# Designing a minibinder for a NUDIX domain-containing protein

Target, a NUDIX domain-containing protein from Actinomycetota: MAGSRETDGNKEQAADGARSEVRAAGGVISRGAGTDLELVIVHRPRYDDWTFPKGKAESGETDEQTAHREVLEETGFDCELGEELPSVTYRDHKNRSKIVRYWEMTIRSGVFEANDEVDILEWVSAAEAGERLTYDHDVDVLSAFLTLVSER

Starting binder: MMSLAEQREAIKQRLKITREEYHKAKRAVRGDPELEKAVFREYKRVFGRLFAALEELKRREEEERRRQ

In silico complex, binder last:
């Protein structure tokens, strides 16, 4: 067999895969600790779903900038980003591969006002979040967040 | 008998395994919407029980710290 084991160097870092994915970022906003821990879930009237705040990256943004901007736009909260949580990949409503990066977030300032993207925002317990979140990839993010905070 | 810290680590490992087993089960039933719903519902139930156990353990750790 003429198969060579030699590689052409660093071709596997090529960005061809990146063009096929929708990049998004968001956050798990929390307050309190222990049994008083609460976190934010949002309702999107377009999809009639409950999820974490997030949105698509814009040209020239880092994913951290996307996370901060989208959370501010959707929730009204200006948040400080903490640790990054494991990202999730799924197919969006247009059947495109979407990767979403998430950060822990705490509120520095702001108030929620209903808007075209998000009409309801709720502070919920971790258990209620697990029951209310619509998508399994959001439950995966929740699990990673709760594992992280249990270490503190 | 396991310490509270050891119990916490065990619950965290069960959470990780539960997530892994869910995704495995989801792949096995792919294409059957009713089975997919049932698998997700079971994931949420097991997740909820494990998290409740983790919260109770954290409360007990706080009580033990205060007594020491």
């Amino acid at each position: 067999m003429a198969g060579s084991r030699e590689t052409d160097g660093n071709k596997e870092q090529a960005a061809d895969g990146a063009r096929s994915e929708v990049r998004a970022a968001g956050g798990v906003i929390s307050r309190g600790a222990g049994t008083d821990l609460e976190l934010v879930i949002v309702h999107r009237p377009r999809y009639d779903d409950w999820t974490f705040p997030k949105g698509k990256a814009e040209s020239g943004e880092t994913d951290e900038q996307t996370a901060h901007r989208e959370v501010l736009e959707e929730t009204g909260f200006d948040c400080e980003l903490g640790e990054e949580l494991p990202s999730v990949t799924y197919r969006d409503h247009k059947n495109r591969s979407k990767i979403v990066r998430y950060w822990e977030m705490t509120i520095r300032s702001g108030v929620f006002e209903a808007n075209d993207e998000v009409d309801i925002l709720e502070w919920v317990s971790a258990a209620e979040a697990g029951e209310r979140l619509t998508y399994d990839h959001d439950v995966d993010v929740l699990s990673a967040f709760l594992t992280l905070v249990s270490e503190r | 008998m396991m310490s509270l810290a050891e119990q916490r680590e065990a619950i965290k490992q069960r959470l990780k395994i539960t997530r892994e087993e869910y995704h495995k089960a989801k792949r096995a039933v792919r294409g059957d919407p009713e089975l997919e719903k049932a698998v997700f519902r079971e994931y949420k139930r097991v997740f909820g029980r494990l998290f409740a156990a983790l919260e109770e353990l954290k409360r007990r750790e706080e009580e033990e710290r205060r007594r020491q």

All structures and binding effects described here are computed predictions, not measurements.

## The middle of the interface

Q: In trial 1, how does mutating the starting binder, our first reference, from K to H at position 26 and Y to K at position 43 alter recognition?

A: Predicted recognition worsens greatly, and the variant cannot be placed reliably. In the reference, K26 on helix 1 forms a salt bridge with target D136, while Y43 on helix 2 rests against target V139 and hydrogen-bonds to D140. Histidine is shorter than lysine and mostly neutral, and lysine lacks tyrosine's ring, so either mutation could be responsible.

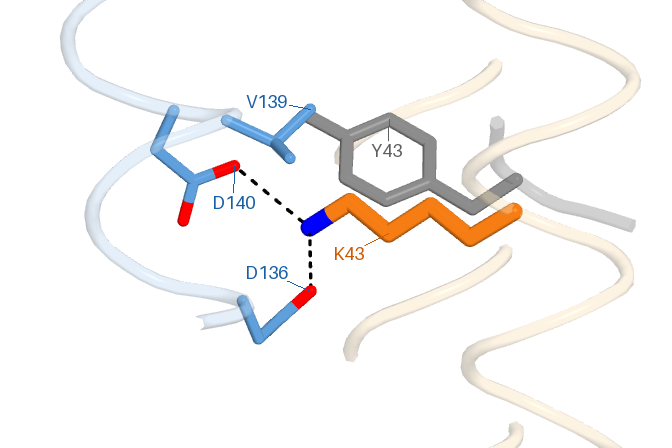
Y to K at position 43 near target D136, V139 and D140, with the old side chain gray, the new one orange and target residues blue. Dashes in these pictures mark polar contacts in a single prediction; the discussion ignores those that don't recur across predictions.

Q: Trial 2 makes S to T at position 3 and F to A at position 40. True or false: variant and reference bind about equally?

A: False; predicted binding is far worse, with no dependable pose. Binder S3, in a loop, has no lasting contact, but F40 on helix 2 covers target T134, Y135, D136 and V139. Losing that ring is the likelier cause, though the trial does not isolate it.

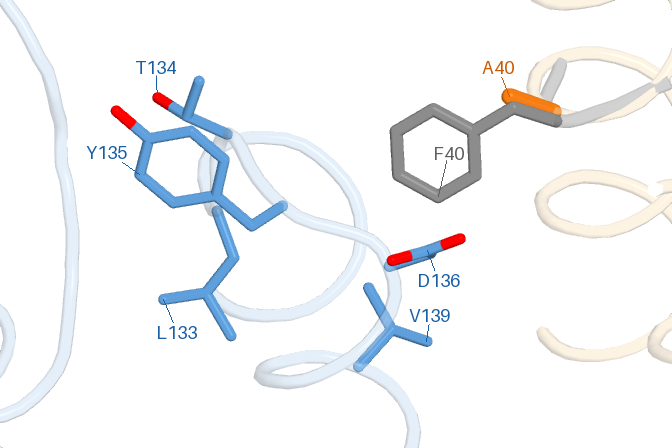
F to A at position 40, overlaid on the reference pose beside target L133 to D136 and V139.

Q: Is trial 3, with Y to E at position 43 and F to K at position 51, a poorer binder?

A: Yes, it is predicted to be much poorer, and its placement is uncertain. Glutamate would bring a negative charge near target D140, while lysine replaces a helix 2 ring lying against nonpolar target A126 and L146. Either charge could be unwelcome.

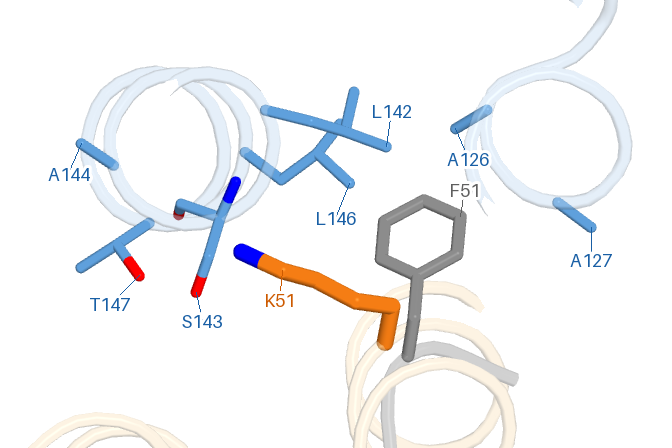
F to K at position 51, overlaid on the reference pose near target A126, A127, L142 and L146.

Q: Would trial 4, R to W at position 8 with K to H at position 26, disrupt binding?

A: Yes, modelled binding suffers badly. On helix 1, W8 settles against target S150, which R8 only grazed, and binder F51 reaches target A127. However, H26 loses the salt bridge to target D136, and binder K12 leaves target T147. Both variants carrying H26 fare badly, which suggests the bridge matters without proving it.

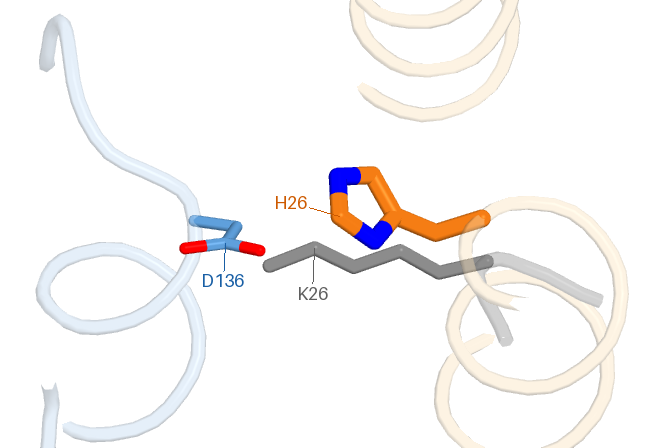
K to H at position 26 beside target D136.

Q: Would trial 5, K to H at position 44 with F to W at position 51, strengthen the grip?

A: No, the predicted grip is far weaker, and no trustworthy pose emerges. Binder K44 on helix 2 lies against target E131 and hydrogen-bonds to its backbone. Histidine may fall short of it, or tryptophan may be too bulky beside target A126 and L146.

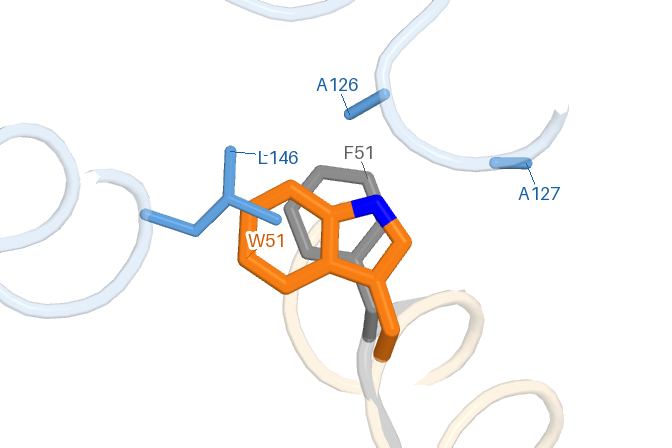
F to W at position 51, overlaid on the reference pose near target A126, A127 and L146.

## The binder's ends, helix 2 and the connecting loop

Q: In trial 6, how does M to G at position 1 alter recognition?

A: Computed recognition worsens sharply, leaving no reliable pose. Binder M1 makes no lasting contact with the target, so the contacts do not explain this. The starting pose may simply be fragile, a reason to read the earlier losses cautiously.

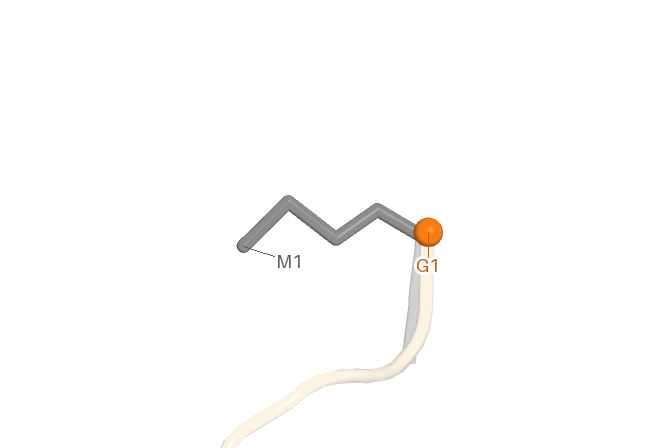
M to G at position 1, overlaid on the reference pose, with no target residue near enough to draw.

Q: Trial 7 makes R to Q at position 8. True or false: it binds about as well as the reference?

A: False; it is predicted to bind worse. The shorter, neutral Q8 gives up a faint touch on target S150. Binder K58 gains a hydrogen bond to that residue's backbone, but binder K12 loses its contact with target T147 and its salt bridge to E151. The cost may therefore be indirect.

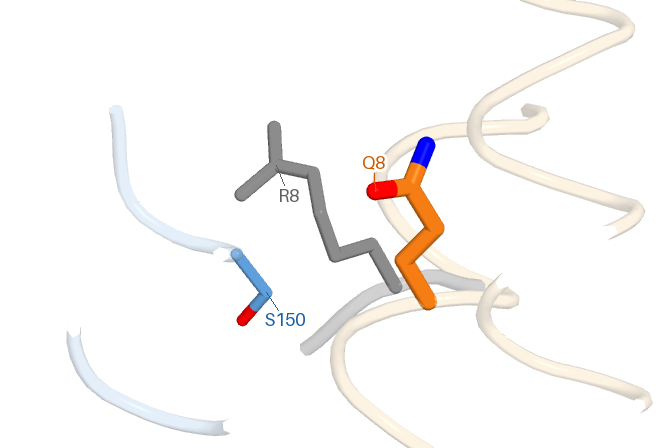
R to Q at position 8 near target S150.

Q: Is trial 8, with F to Y at position 40 and E to R at position 55, a poorer binder?

A: Yes, far poorer in the prediction, with no convincing pose. Tyrosine adds a hydroxyl to the ring covering target T134 to D136 and V139, where it may not fit. Arginine reverses the charge at a helix 2 position that skims target G34, T35 and A126. Their effects cannot be separated.

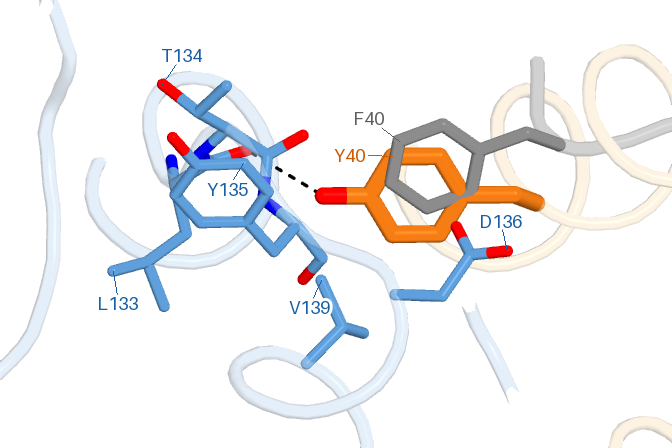
F to Y at position 40 near target L133 to D136 and V139.

Q: Would trial 9, K to W at position 58, disrupt binding?

A: No, it enhances predicted binding, and this variant becomes the reference. K58, late in helix 2, only brushes target V149, S150 and R152, whereas W58 lies against the target loop at G34 and L37. The pose shifts, and binder R8 gains a hydrogen bond to the backbone of target S150. A broad ring plausibly suits the exposed glycine backbone and nonpolar leucine.

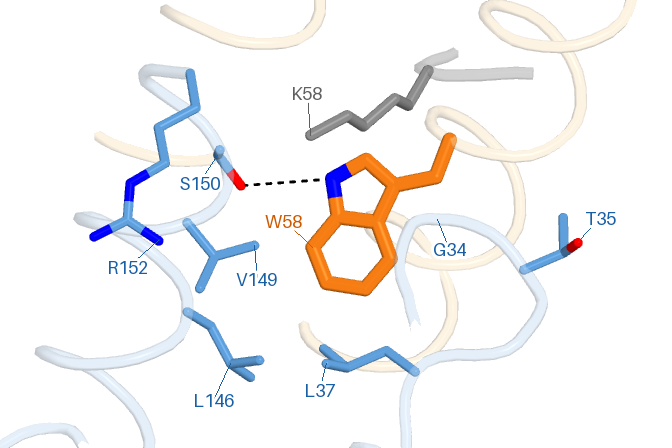
K to W at position 58 among target G34, T35, L37, V149, S150 and R152.

Q: Would trial 10, R to G at position 30, strengthen the grip?

A: No, predicted binding stays roughly where it was, and the mutation is not kept. Position 30 lies in the loop between the binder's helices, and neither residue makes a lasting contact with the target.

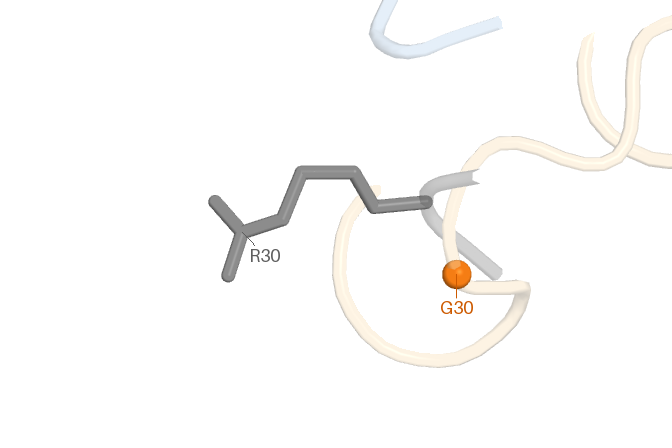
R to G at position 30, with no target residue near enough to draw.

## Around target A126 and S150

Q: In trial 11, how do K to R at position 37 and F to V at position 51 alter recognition?

A: Predicted recognition improves greatly, and both mutations join W58 in the new reference. On helix 2, K37 touches target A2, while R37 has no steady partner. In the previous reference, F51 presses on target A126, A127, G130, V139, L142, S143 and L146; V51 meets only the two alanines.

Binder Y43 regains target V139 and its hydrogen bond to D140, and binder K12 reaches target S150. Meanwhile binder K44 stops resting on target E131, and binder E55 loses a hydrogen bond to the backbone of target A126. A smaller nonpolar side chain may let the helix seat better, although R37 could also contribute.

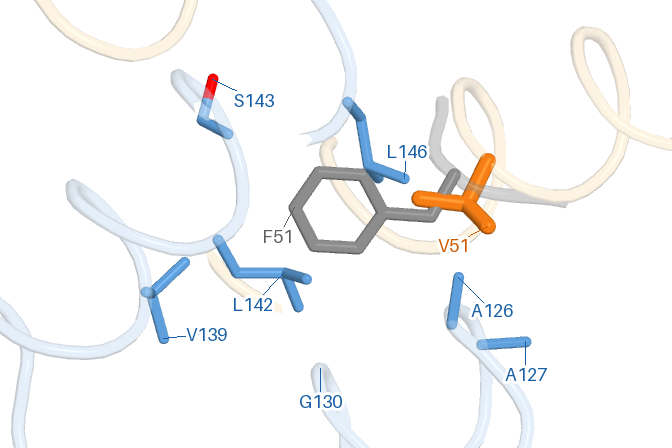
F to V at position 51 near target A126, A127, G130, L142 and L146.

Q: Trial 12 makes V to F at position 51 and W to K at position 58. True or false: it binds about as well as the reference?

A: False; it is expected to bind far worse. F51 lies against target A126 and L146, and K58 trades target G34 and L37 for a hydrogen bond to the backbone of R152. Binder R8 loses its hydrogen bond to target S150, K12 leaves that same residue, and binder F47 leaves target G130. R37 is still present, so it cannot sustain the gain alone.

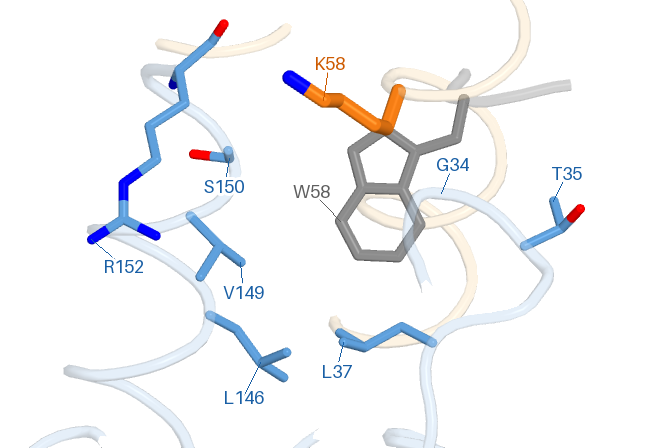
W to K at position 58 near target G34, L37, S150 and R152.

Q: Is trial 13, with K to V at position 12, a poorer binder?

A: No, it is predicted to be equivalent, and the reference stands. On helix 1, V12 keeps target T147 and E151 while losing S150. The positive charge seems dispensable in this pose.

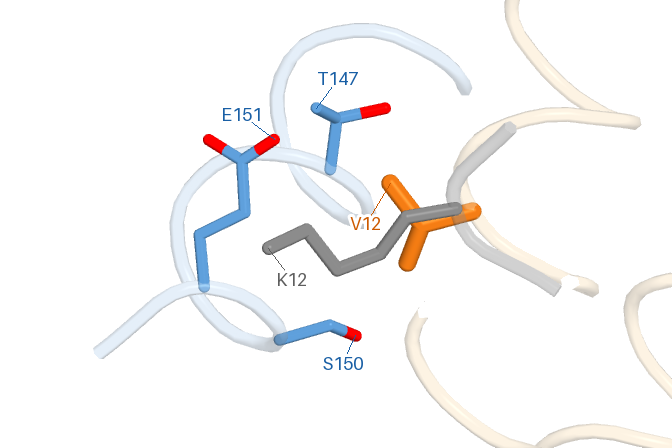
K to V at position 12 near target T147, S150 and E151.

Q: Would trial 14, K to L at position 12 with W to K at position 58, disrupt binding?

A: No, modelled binding looks undisturbed, though neither mutation is kept. L12 retains only target S150, and K58 retains G34 but not L37. Unless leucine compensates, tryptophan matters less in this reference, which points to F51 as the main problem in trial 12.

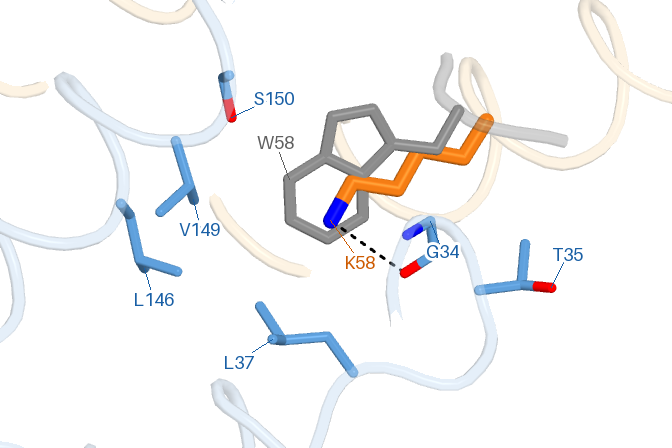
W to K at position 58 near target G34, T35, L37 and S150.

Q: Would trial 15, E to T at position 55, strengthen the grip?

A: No, the computed grip is about the same, so E55 stays. It only skims target T35 and S125 to A127, and the shorter threonine skims T35 alone. Binder W58 picks up target V149 without evident benefit.

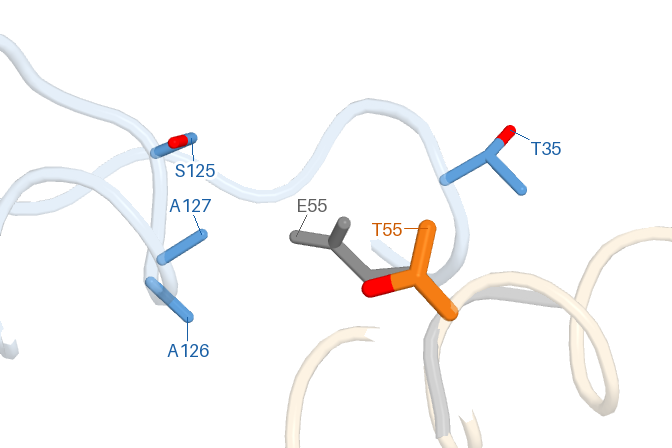
E to T at position 55 near target T35 and S125 to A127.

Q: In trial 16, how do K to I at position 12 and E to Y at position 55 alter recognition?

A: Predicted recognition is essentially unchanged, as is the reference. I12 keeps target T147 and S150 but loses E151. Y55 lies against target T35 and A126 and hydrogen-bonds to the backbones of L37 and A126, while binder W58 adds target V149. Extra contacts do not guarantee a better design.

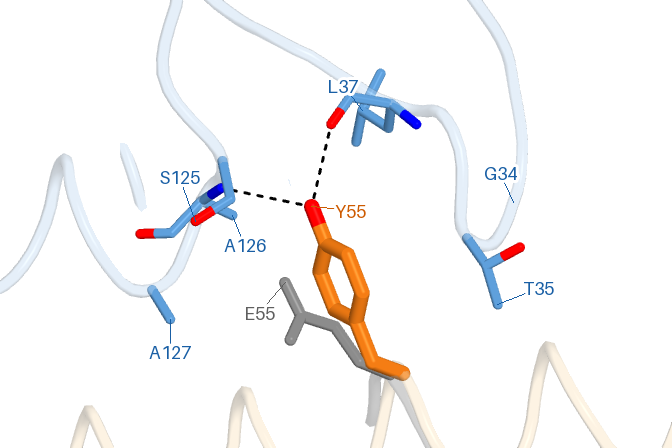
E to Y at position 55 near target T35, L37 and A126.

## Along the binder's helix 2

Q: Trial 17 makes F to T at position 40 and Y to F at position 43. True or false: it binds about as well as the reference?

A: False; predicted binding is worse. T40 touches and hydrogen-bonds to target D136 but gives up A2, T134, Y135 and V139. F43 lies against target V139 and D140 but lacks the hydroxyl that bonded to D140. Helix 1 contacts also rearrange: binder L15 and K16 reach target L146 and T147, while K12 leaves T147 and S150. Either mutation could explain the decline.

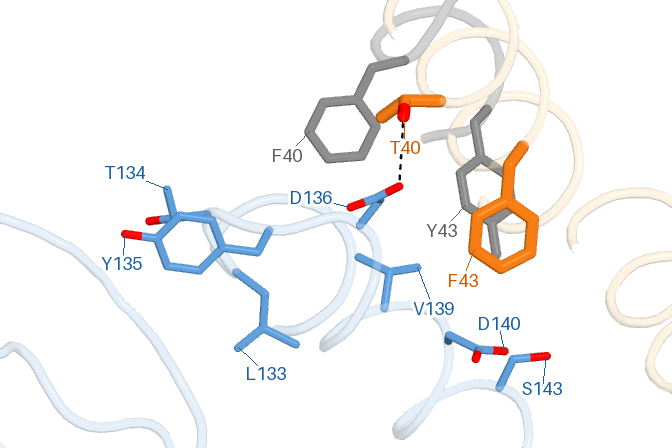
F to T at position 40 and Y to F at position 43 near target T134, Y135, D136, V139 and D140.

Q: Is trial 18, with L to G at position 54 and E to L at position 55, a poorer binder?

A: Yes, it is predicted to be poorer. G54 loses light contacts with target L146 and S150, while L55 rests on target T35. Binder R8 and K12 both let go of target S150. Since position 55 tolerates other residues, glycine is the likelier cause, perhaps by loosening the helix.

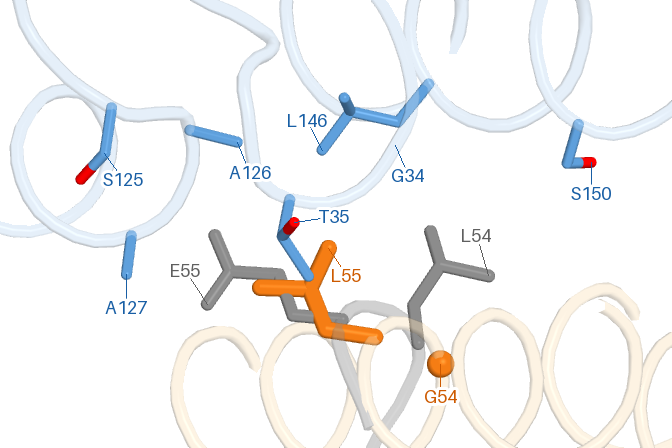
L to G at position 54 and E to L at position 55 near target T35, A126, L146 and S150.

Q: Would trial 19, E to W at position 36 with F to I at position 40, disrupt binding?

A: Yes, predicted binding is severely disrupted. Neither residue at binder position 36 holds a target contact, and I40 keeps none of those made by F40. A branched side chain apparently cannot replace the flat ring, though W36 may share the blame.

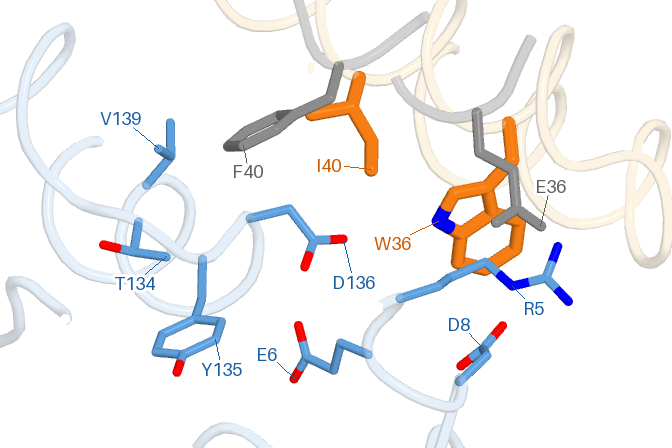
E to W at position 36 and F to I at position 40 near target R5, E6, D8, T134 to D136 and V139.

## The whole interface

The best design comes from trial 11 and carries K to R at position 37, F to V at position 51 and K to W at position 58. It has a confidently modelled interface and is predicted to bind far better than the starting binder.

Final binder: MMSLAEQREAIKQRLKITREEYHKAKRAVRGDPELERAVFREYKRVFGRLVAALEELWRREEEERRRQ

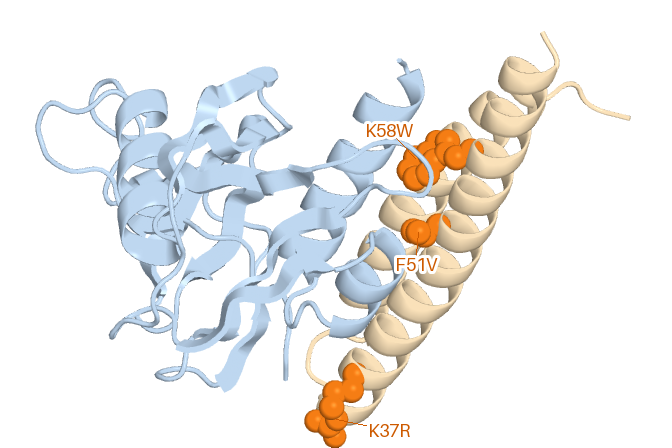
The final complex, with the target pale blue, the binder pale orange and side chains that differ from the start as orange spheres.

The predictions favor a binder whose helix 1 offers polar partners to the target's aspartates: Y22 and a positive K26 for D136, and R19 and H23 for D140. Binder R8 adds a hydrogen bond to the backbone of target S150.

On helix 2, they favor F40 over target T134 to D136 and V139, and Y43 with a ring for V139 and a hydroxyl for D140. Binder K44 bonds to the backbones of target E131 and L133, and F47 covers G130, V139, L142 and S143. Position 51 appears to suit a small nonpolar residue against target A126 and A127. W58 against target G34 and L37 helps with F51 present, but may be optional alongside V51. Binder positions 12, 30 and 55 tolerate some variety.

The predictions argue against replacing F40 or Y43, histidine at 26, glutamine at 8, bulk or charge at 51, and glycine at 54. Most of these warnings come from paired mutations and remain inferences.